# Side chains at a minibinder interface

The target is 2-amino-4-hydroxy-6-hydroxymethyldihydropteridine diphosphokinase from the Terrabacteria group.

Target sequence: MPVREKDFATAYLGLGSNLGDREGNLQRAVAILTATEGIEVERLSSWYETAPVGKTDQGWFLNGVAKIKTTMLPRELLLTVLAIEQRLGRVRRERWGPRNIDIDILLYDDLTVNEPDLAIPHPRLMERAFVLIPLAEIAPELILPDGRPAGVAAAGPFPGQEVLPYRGNRC

Starting minibinder sequence: EPEPTEEEAAEFLYEEEGDKLSELLGRGKTRESALEVVRELVEMPDIYAVIQRRARRWRRRKRRLGLRRR

Predicted starting complex, target first:
């Protein structure tokens, strides 16, 4: 077990997939996160079907947000989620198989981190309906960087950003 | 003591994490889904090494308590 004075931090991870078995990719990511020592997935939003932004030839995404407790420092958590992305991006096949999973660190306690490859809060958090809507589902009273509760921020409007409940949801 | 096999690591995950996954994903837990997770983890050495250590500890605990592994 890690030796820390405090056993956990609260973090929020954005999850997304738009290629292959999108729901299966997301479920595998959640399963790996849950199996990872130092990470406890406390809540998981429903999945949402979301239109691609800015590119017309991409398929739609499934997106969601996980609330986790973790004993990892922000850099450690980043390296872990990058390893999961890399593994699942290849989907146990060579470099050309179905892939495309994104795991973003959205928030980590109330910390601000500004490092060359790590920014917390996530710099685009407040612009993205596909993040704010699932975040507000599981944490409507969470105070966001602009001082609003997530539930208020998720009410929009979000012009040009279509977010629909995914019909396959079982959570 | 020998390293846990993939099947033993899967049984560890099934018994120790399966209820949580079932709750989060809205699915019944199965040994097959735990084995699928292990097979992904094998390709992630840093994470899998931790799982193997946890599985060894869990296996020793079950042997001390007289529990059958099946």
């Amino acid at each position: 077990m890690p030796v820390r004075e405090k056993d956990f931090a609260t973090a929020y991870l954005g999850l997304g997939s738009n290629l292959g078995d999108r729901e299966g990719n997301l479920q595998r990511a959640v399963a790996i996160l849950t199996a990872t020592e130092g990470i406890e997935v406390e809540r998981l939003s429903s999945w949402y079907e979301t239109a691609p932004v800015g590119k017309t030839d991409q398929g739609w995404f499934l997106n969601g947000v996980a609330k986790i407790k973790t004993t990892m420092l922000p850099r450690e958590l980043l390296l872990t989620v990058l390893a999961i992305e890399q593994r699942l991006g290849r989907v146990r096949r060579e470099r050309w198989g179905p892939r495309n999973i994104d795991i973003d660190i959205l928030l980590y306690d109330d910390l601000t981190v500004n490092e060359p490859d790590l920014a917390i809060p996530h710099p685009r958090l407040m612009e993205r309906a596909f993040v704010l809507i699932p975040l507000a589902e599981i944490a409507p009273e969470l105070i966001l960087p602009d001082g609003r509760p997530a539930g208020v921020a998720a009410a929009g409007p979000f012009p040009g950003q279509e977010v629909l409940p995914y019909r396959g949801n079982r959570c | 003591e020998p390293e846990p096999t993939e099947e033993e690591a899967a049984e560890f995950l099934y018994e120790e994490e399966g209820d949580k996954l079932s709750e989060l994903l809205g699915r019944g837990k199965t040994r097959e889904s735990a084995l699928e997770v292990v097979r992904e983890l094998v390709e992630m050495p840093d994470i899998y090494a931790v799982i193997q250590r946890r599985a060894r500890r869990w296996r020793r605990r079950k042997r001390r308590l007289g529990l059958r592994r099946r």

Every structure here, and every gain, loss or lack of change in binding, is computed rather than measured.

## 1. E40L

The predicted verdict on E40L, in the binder's second helix, is reduced binding. Binder E40 lies against target R28 and holds target R87 through a salt bridge and a backbone hydrogen bond. Leucine cannot pair with a charge, which may contribute, but the variant has no reliable placement on the target, so the cause is uncertain. The starting design remains the parent sequence, the one on which further mutations are made.

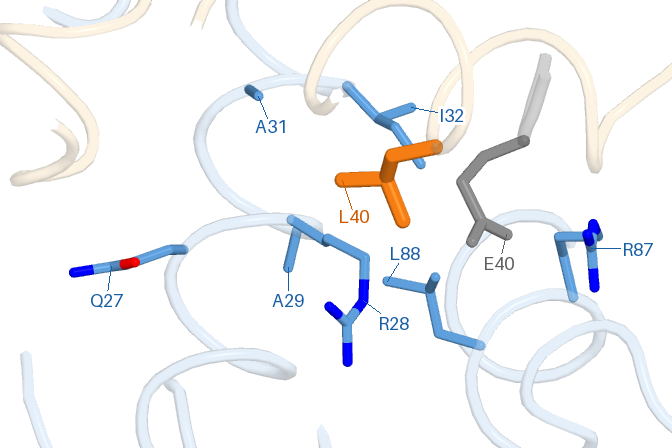
E40L laid onto the parent's pose near target R28 and R87, with the old side chain gray, the new one orange and target residues blue. Only one of the repeated predictions is pictured each time, with dashes for its possible hydrogen bonds; a bond that most other predictions lack is treated as absent in the text.

## 2. L41I

Versus the parent sequence, the L41I variant is predicted to be about an equally good binder. Leucine and isoleucine both rest against target I32 from the binder's second helix, so the hydrophobic pairing survives the change in branching. The parent keeps L41.

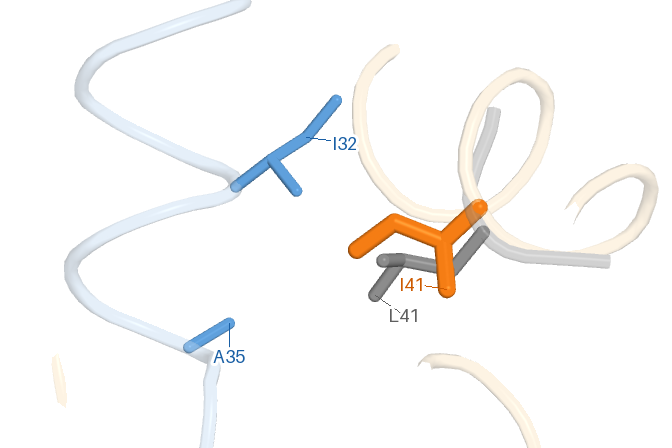
L41I beside target I32 and A35.

## 3. G66R

Incorporating G66R is expected to reduce affinity. Binder G66 sits in a loop near the C terminus with no lasting target contact, and the variant's bound position is uncertain. Glycine may permit a backbone shape that arginine disfavors, but the contacts offer no explanation. G66 stays.

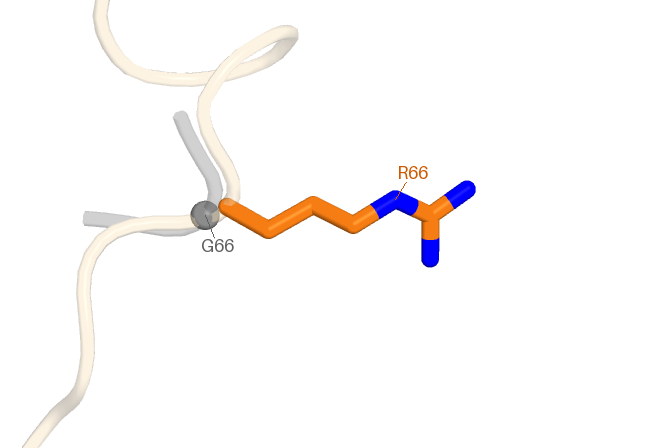
G66R laid onto the parent's pose, with no target residue close enough to draw.

## 4. L21F

The computed verdict on L21F is reduced binding. From the binder's first helix, L21 fits against A31 and T34 on a target helix, whereas the phenylalanine variant finds no dependable fit. A rigid ring is plausibly too bulky where these helices meet, and leucine is retained.

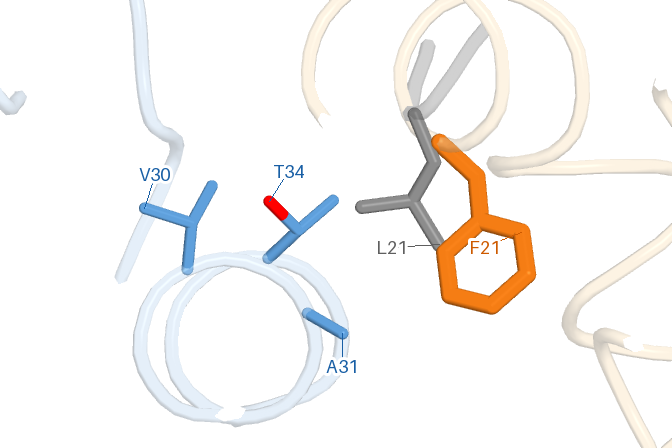
L21F beside target V30, A31 and T34.

## 5. V50G

Versus the parent sequence, V50G is modelled as by far the stronger binder. In the binder's third helix, V50 presses against target E37, which glycine only grazes. Elsewhere, binder I47 meets target T36, binder R27 forms a salt bridge with target E23, and binder L21 shifts from target T34 to V30.

Glycine usually destabilizes helices, so the gain suggests that removing a branched, nonpolar group beside the charged E37 lets the binder settle better. This design becomes the parent sequence.

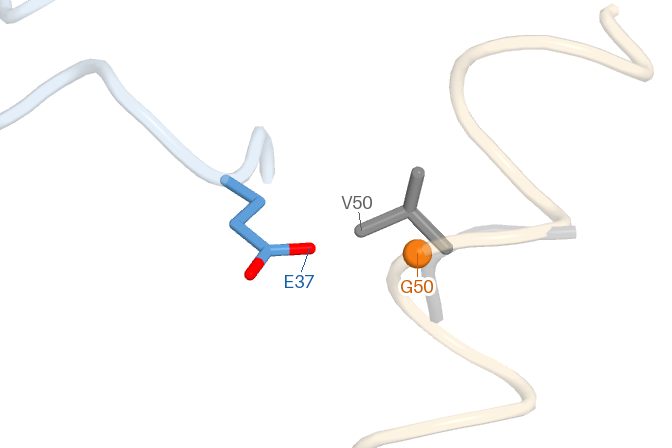
V50G beside target E37.

## 6. L41I with G50 present

Incorporating L41I into the new parent is predicted to boost affinity. Binder position 41 still touches target I32, while binder K20 gains a hydrogen bond to the backbone of target E42 and binder M44 loses target A83. The same mutation is neutral in design 2, so isoleucine's shape seems to help only once V50G has adjusted the fit. L41I is carried forward.

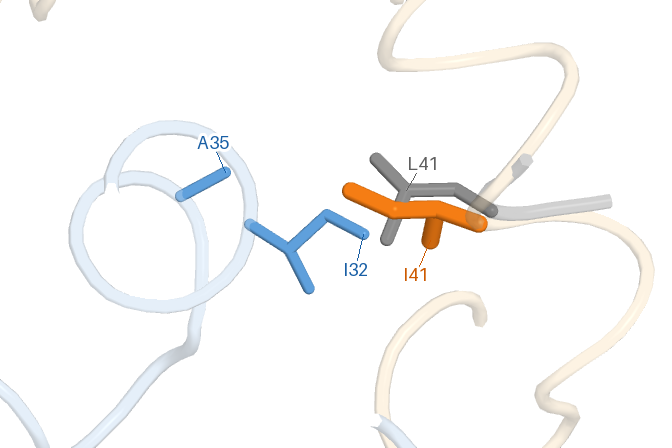
L41I with target I32 and A35.

## 7. E17D

The predicted verdict on E17D is essentially unchanged binding. Binder E17, in the first helix, only brushes target T34, while the shorter aspartate sits against it. Binder R53 also reaches target E37, but binder I47 leaves target T36. These shifts may offset one another, and the mutation is not kept.

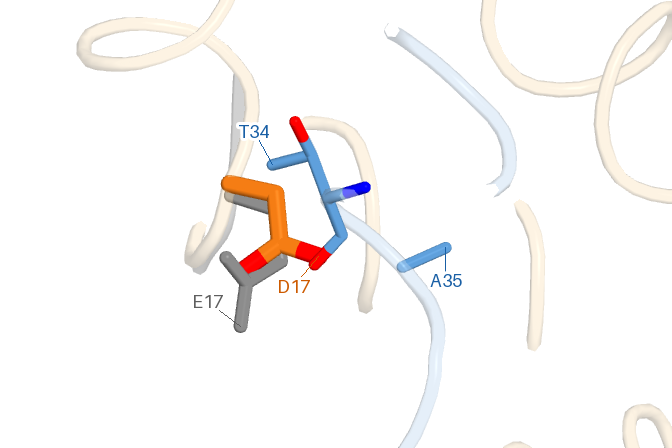
E17D beside target T34 and A35.

## 8. R54Y

Against the parent sequence, R54Y is expected to be a much weaker binder. From the binder's third helix, R54 hydrogen-bonds to the backbone of target A35 and lies along target E37. The variant cannot be placed with confidence. Tyrosine probably lacks the flexible reach for that bond, and it brings no positive charge to the acidic E37. R54 stays.

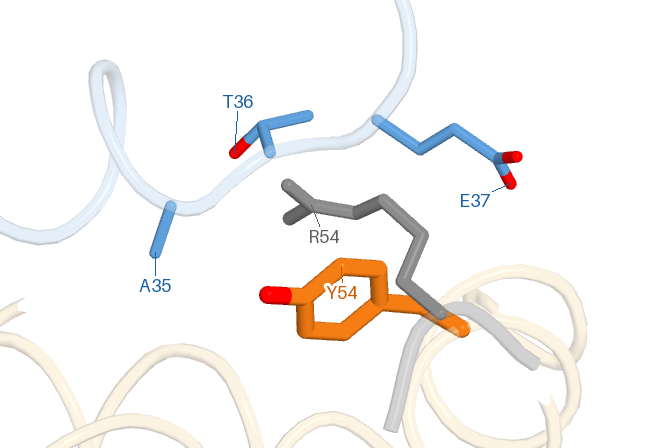
R54Y laid onto the parent's pose near target A35, T36 and E37.

## 9. R27M

Incorporating R27M leaves predicted affinity about the same. In the loop after the binder's first helix, methionine leans on target Q27 as arginine does, suggesting that this contact needs no charge. Binder E40 gains packing and a salt bridge with target R28, without net benefit. The parent is unchanged.

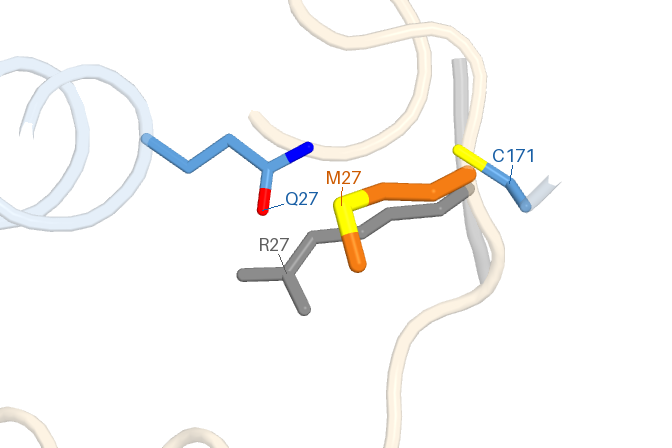
R27M beside target Q27 and C171.

## 10. E17Y

The computed verdict on E17Y is little change in binding. Tyrosine turns a glancing contact with target T34 into a fuller one, and binder L21 also reaches T34. However, binder K20 loses its hydrogen bond to the backbone of target E42, which may cancel the added packing. E17 is retained.

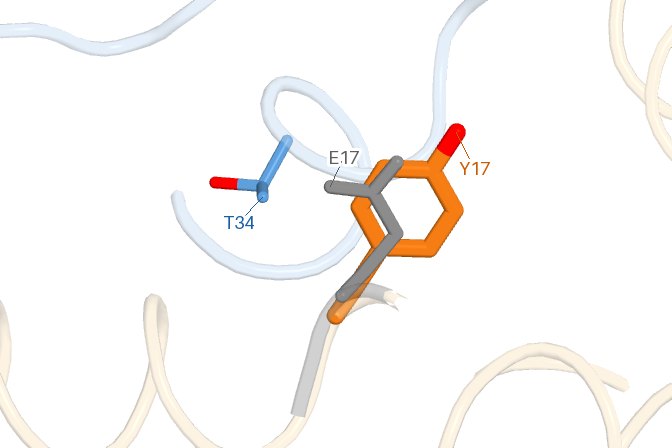
E17Y beside target T34.

## 11. R27Q

Versus the parent sequence, R27Q is predicted to bind about equally well. Binder R27 rests on the target's Q27, whereas the shorter glutamine only skims that residue and target E23. Binder E40 gains contact with target R28. Together with design 9, this suggests a tolerant loop position. The parent keeps arginine.

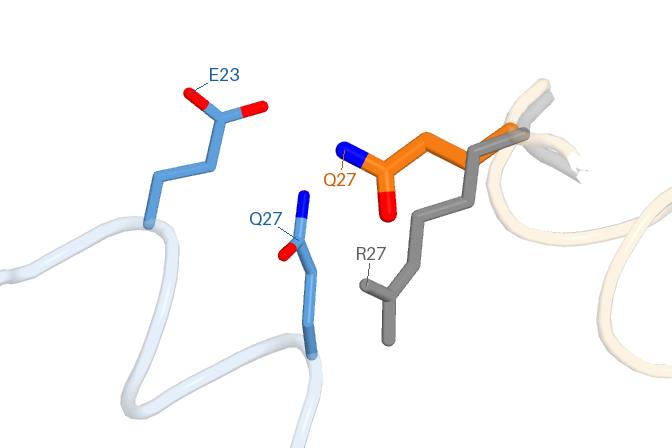
Binder mutation R27Q beside target E23 and Q27.

## 12. A10F

Incorporating A10F is expected to reduce affinity sharply. Neither residue at this position in the binder's first helix makes a persistent target contact. Binder M44 regains target A83 and binder K20 loses its bond to target E42, but these shifts hardly explain so large a drop. The ring may disturb the binder's own helix packing. A10 stays.

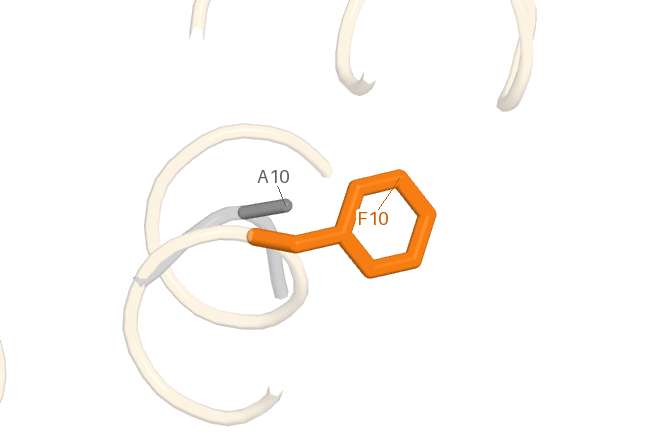
A10F, with no target residue near enough to draw.

## 13. E43F

For E43F, the modelled verdict is roughly unchanged binding. Both side chains lie against target R87 from the binder's second helix, which is reasonable because arginine can accommodate an acid or an aromatic face. Binder K20 again loses its bond to target E42, here without an overall penalty. The mutation is not carried forward.

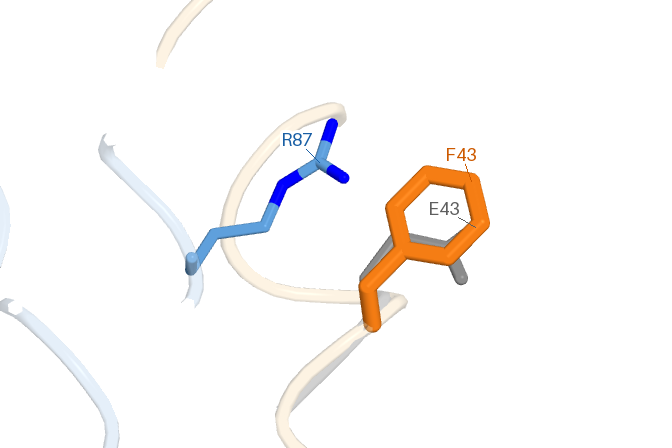
E43F beside target R87.

## 14. E40A

Compared with the parent sequence, E40A is predicted to be a similarly good binder. Alanine gives up the salt bridge to target R87 but keeps the hydrogen bond made by the binder's backbone, and binder M44 regains target A83. The charge thus appears dispensable in this parent, so design 1 may reflect leucine's shape or the earlier sequence context more than lost charge. E40 remains.

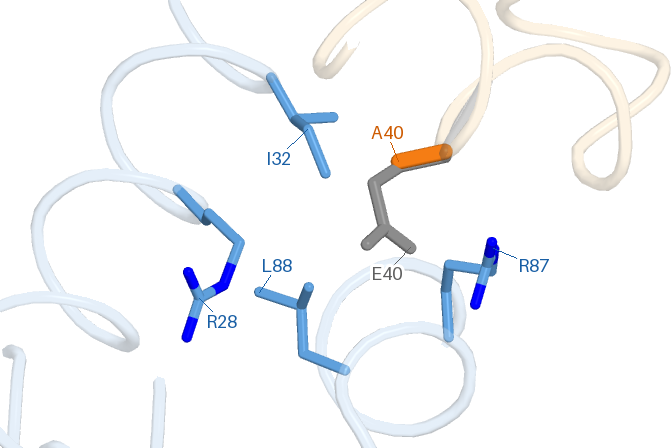
E40A among target R28, I32, R87 and L88.

## 15. E17S, E23L and I47Y

Incorporating E17S, E23L and I47Y together greatly reduces computed affinity. In the parent, binder E17 and E23, both in the first helix, only graze target T34 and R170, respectively. Binder I47, in the third helix, nestles against target T36 and I84. The variant has no trustworthy bound arrangement. Crowding by tyrosine is plausible, but no mutation can be singled out, and none is kept.

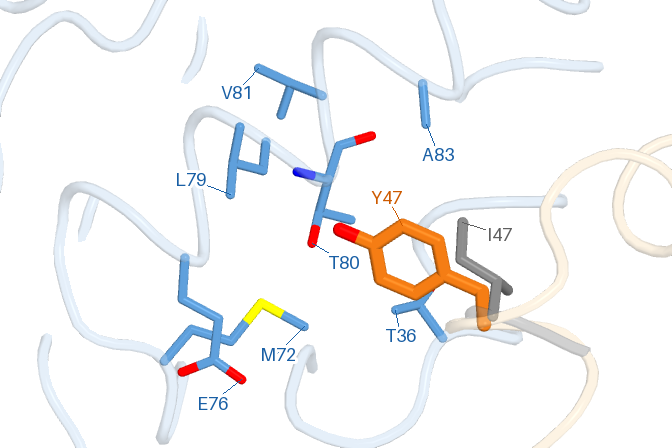
I47Y laid onto the parent's pose near target T36, L79, T80 and A83.

## 16. K29F, I51L and Q52R

The predicted verdict on K29F, I51L and Q52R together is improved binding. Binder K29, in a loop, has no stable target contact, whereas phenylalanine reaches target A31. In the binder's third helix, position 51 still only brushes target A35, and position 52 still has no lasting partner. Binder E17 settles against target T34, and binder I47 leaves target T36. Binder K20 moves its hydrogen bond from the backbone of target E42 to that of V41 and forms a salt bridge with the target's E40.

The ring may extend the hydrophobic contact, but the gain belongs to the set. All three mutations enter the parent sequence.

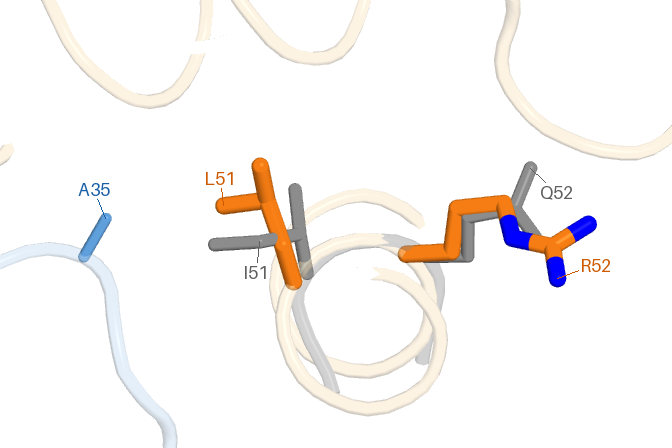
I51L and Q52R near target A35.

## 17. G26K, V37M and E40W

Versus the parent sequence, the variant with G26K, V37M and E40W is expected to bind far more weakly. Binder G26, in a loop, lightly touches target R170, and binder V37, in the second helix, fits against target A31 and I32. Binder E40 now lies against target R28 and L88 and forms salt bridges with target R28, R87 and R99.

The variant's position on the target is unresolved. Every mutation adds bulk, so crowding is a reasonable inference, though their effects cannot be separated. The parent stands.

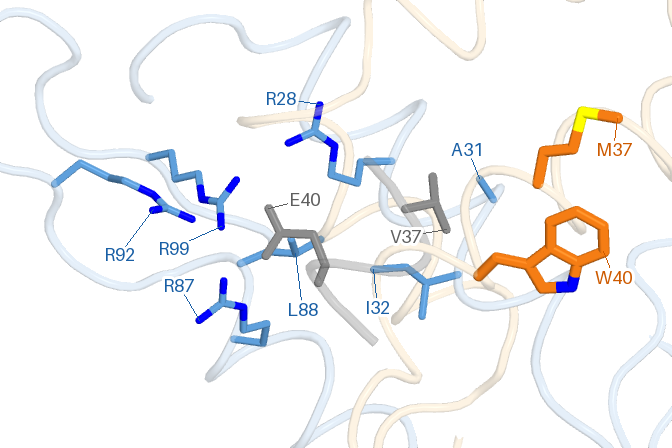
E40W and V37M laid onto the parent's pose near target R28, A31, I32 and R87.

## 18. E17Y, V37I and E40L

Incorporating E17Y, V37I and E40L is not predicted to alter affinity appreciably. Binder Y17 keeps the contact with target T34, and binder I37 touches target R28 as well as A31 and I32. Binder L40 trades salt bridges for packing against target R28, I32, R87 and L88, while its backbone hydrogen-bonds to R87. Binder K20 leaves target E40 and V41 for the backbone of E42, and binder I47 exchanges target I84 for T36.

Nonpolar contact may compensate for the lost charge pairs. Leucine is tolerated here, unlike in design 1, but both the parent and the accompanying mutations differ. The set is not adopted.

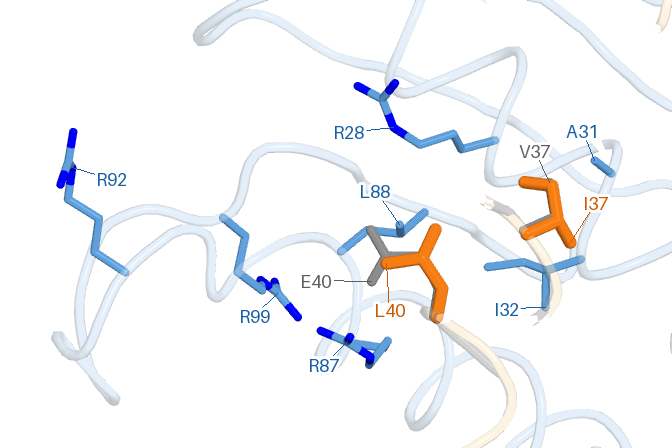
E40L and V37I among target R28, A31, I32, R87 and L88.

## What the target wants from a binder

The best design overall is design 16, which carries K29F, L41I, V50G, I51L and Q52R and is predicted to bind far better than the start.

Final sequence: EPEPTEEEAAEFLYEEEGDKLSELLGRGFTRESALEVVREIVEMPDIYAGLRRRARRWRRRKRRLGLRRR

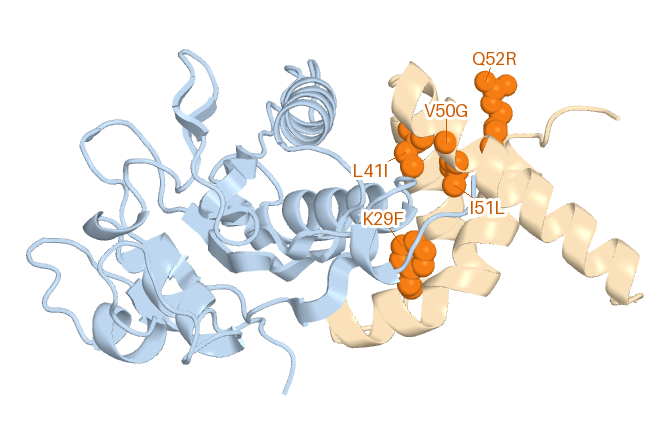
The final complex, with the target pale blue, the binder pale orange and side chains that differ from the start as orange spheres.

The predictions favor a hydrophobic center built mostly from medium-sized side chains. Binder L21, L25, F29, V37 and I41 cover the target helix around V30, A31 and I32. Binder M44 and I47 meet the target helix bearing I84, and binder L24 lies on target strand residues V41, R43 and L44.

Around this center, they favor long, positive side chains that reach backbone oxygens and acids. Binder R54 bonds to the backbone of target T34 and A35, binder R53 and R57 pair with target E37, and binder K20 engages target E40 and V41. Glutamate at binder position 40 suits target R28, R87 and R99, although alanine or leucine can serve in some contexts. Binder positions 17, 27 and 43 accept varied chemistry.

Finally, the predictions favor glycine over valine at binder position 50 and, with that glycine present, isoleucine at 41. They argue against aromatic replacements for binder A10, L21 and R54, against arginine in place of G66, and against enlarging positions 26, 37 and 40 together.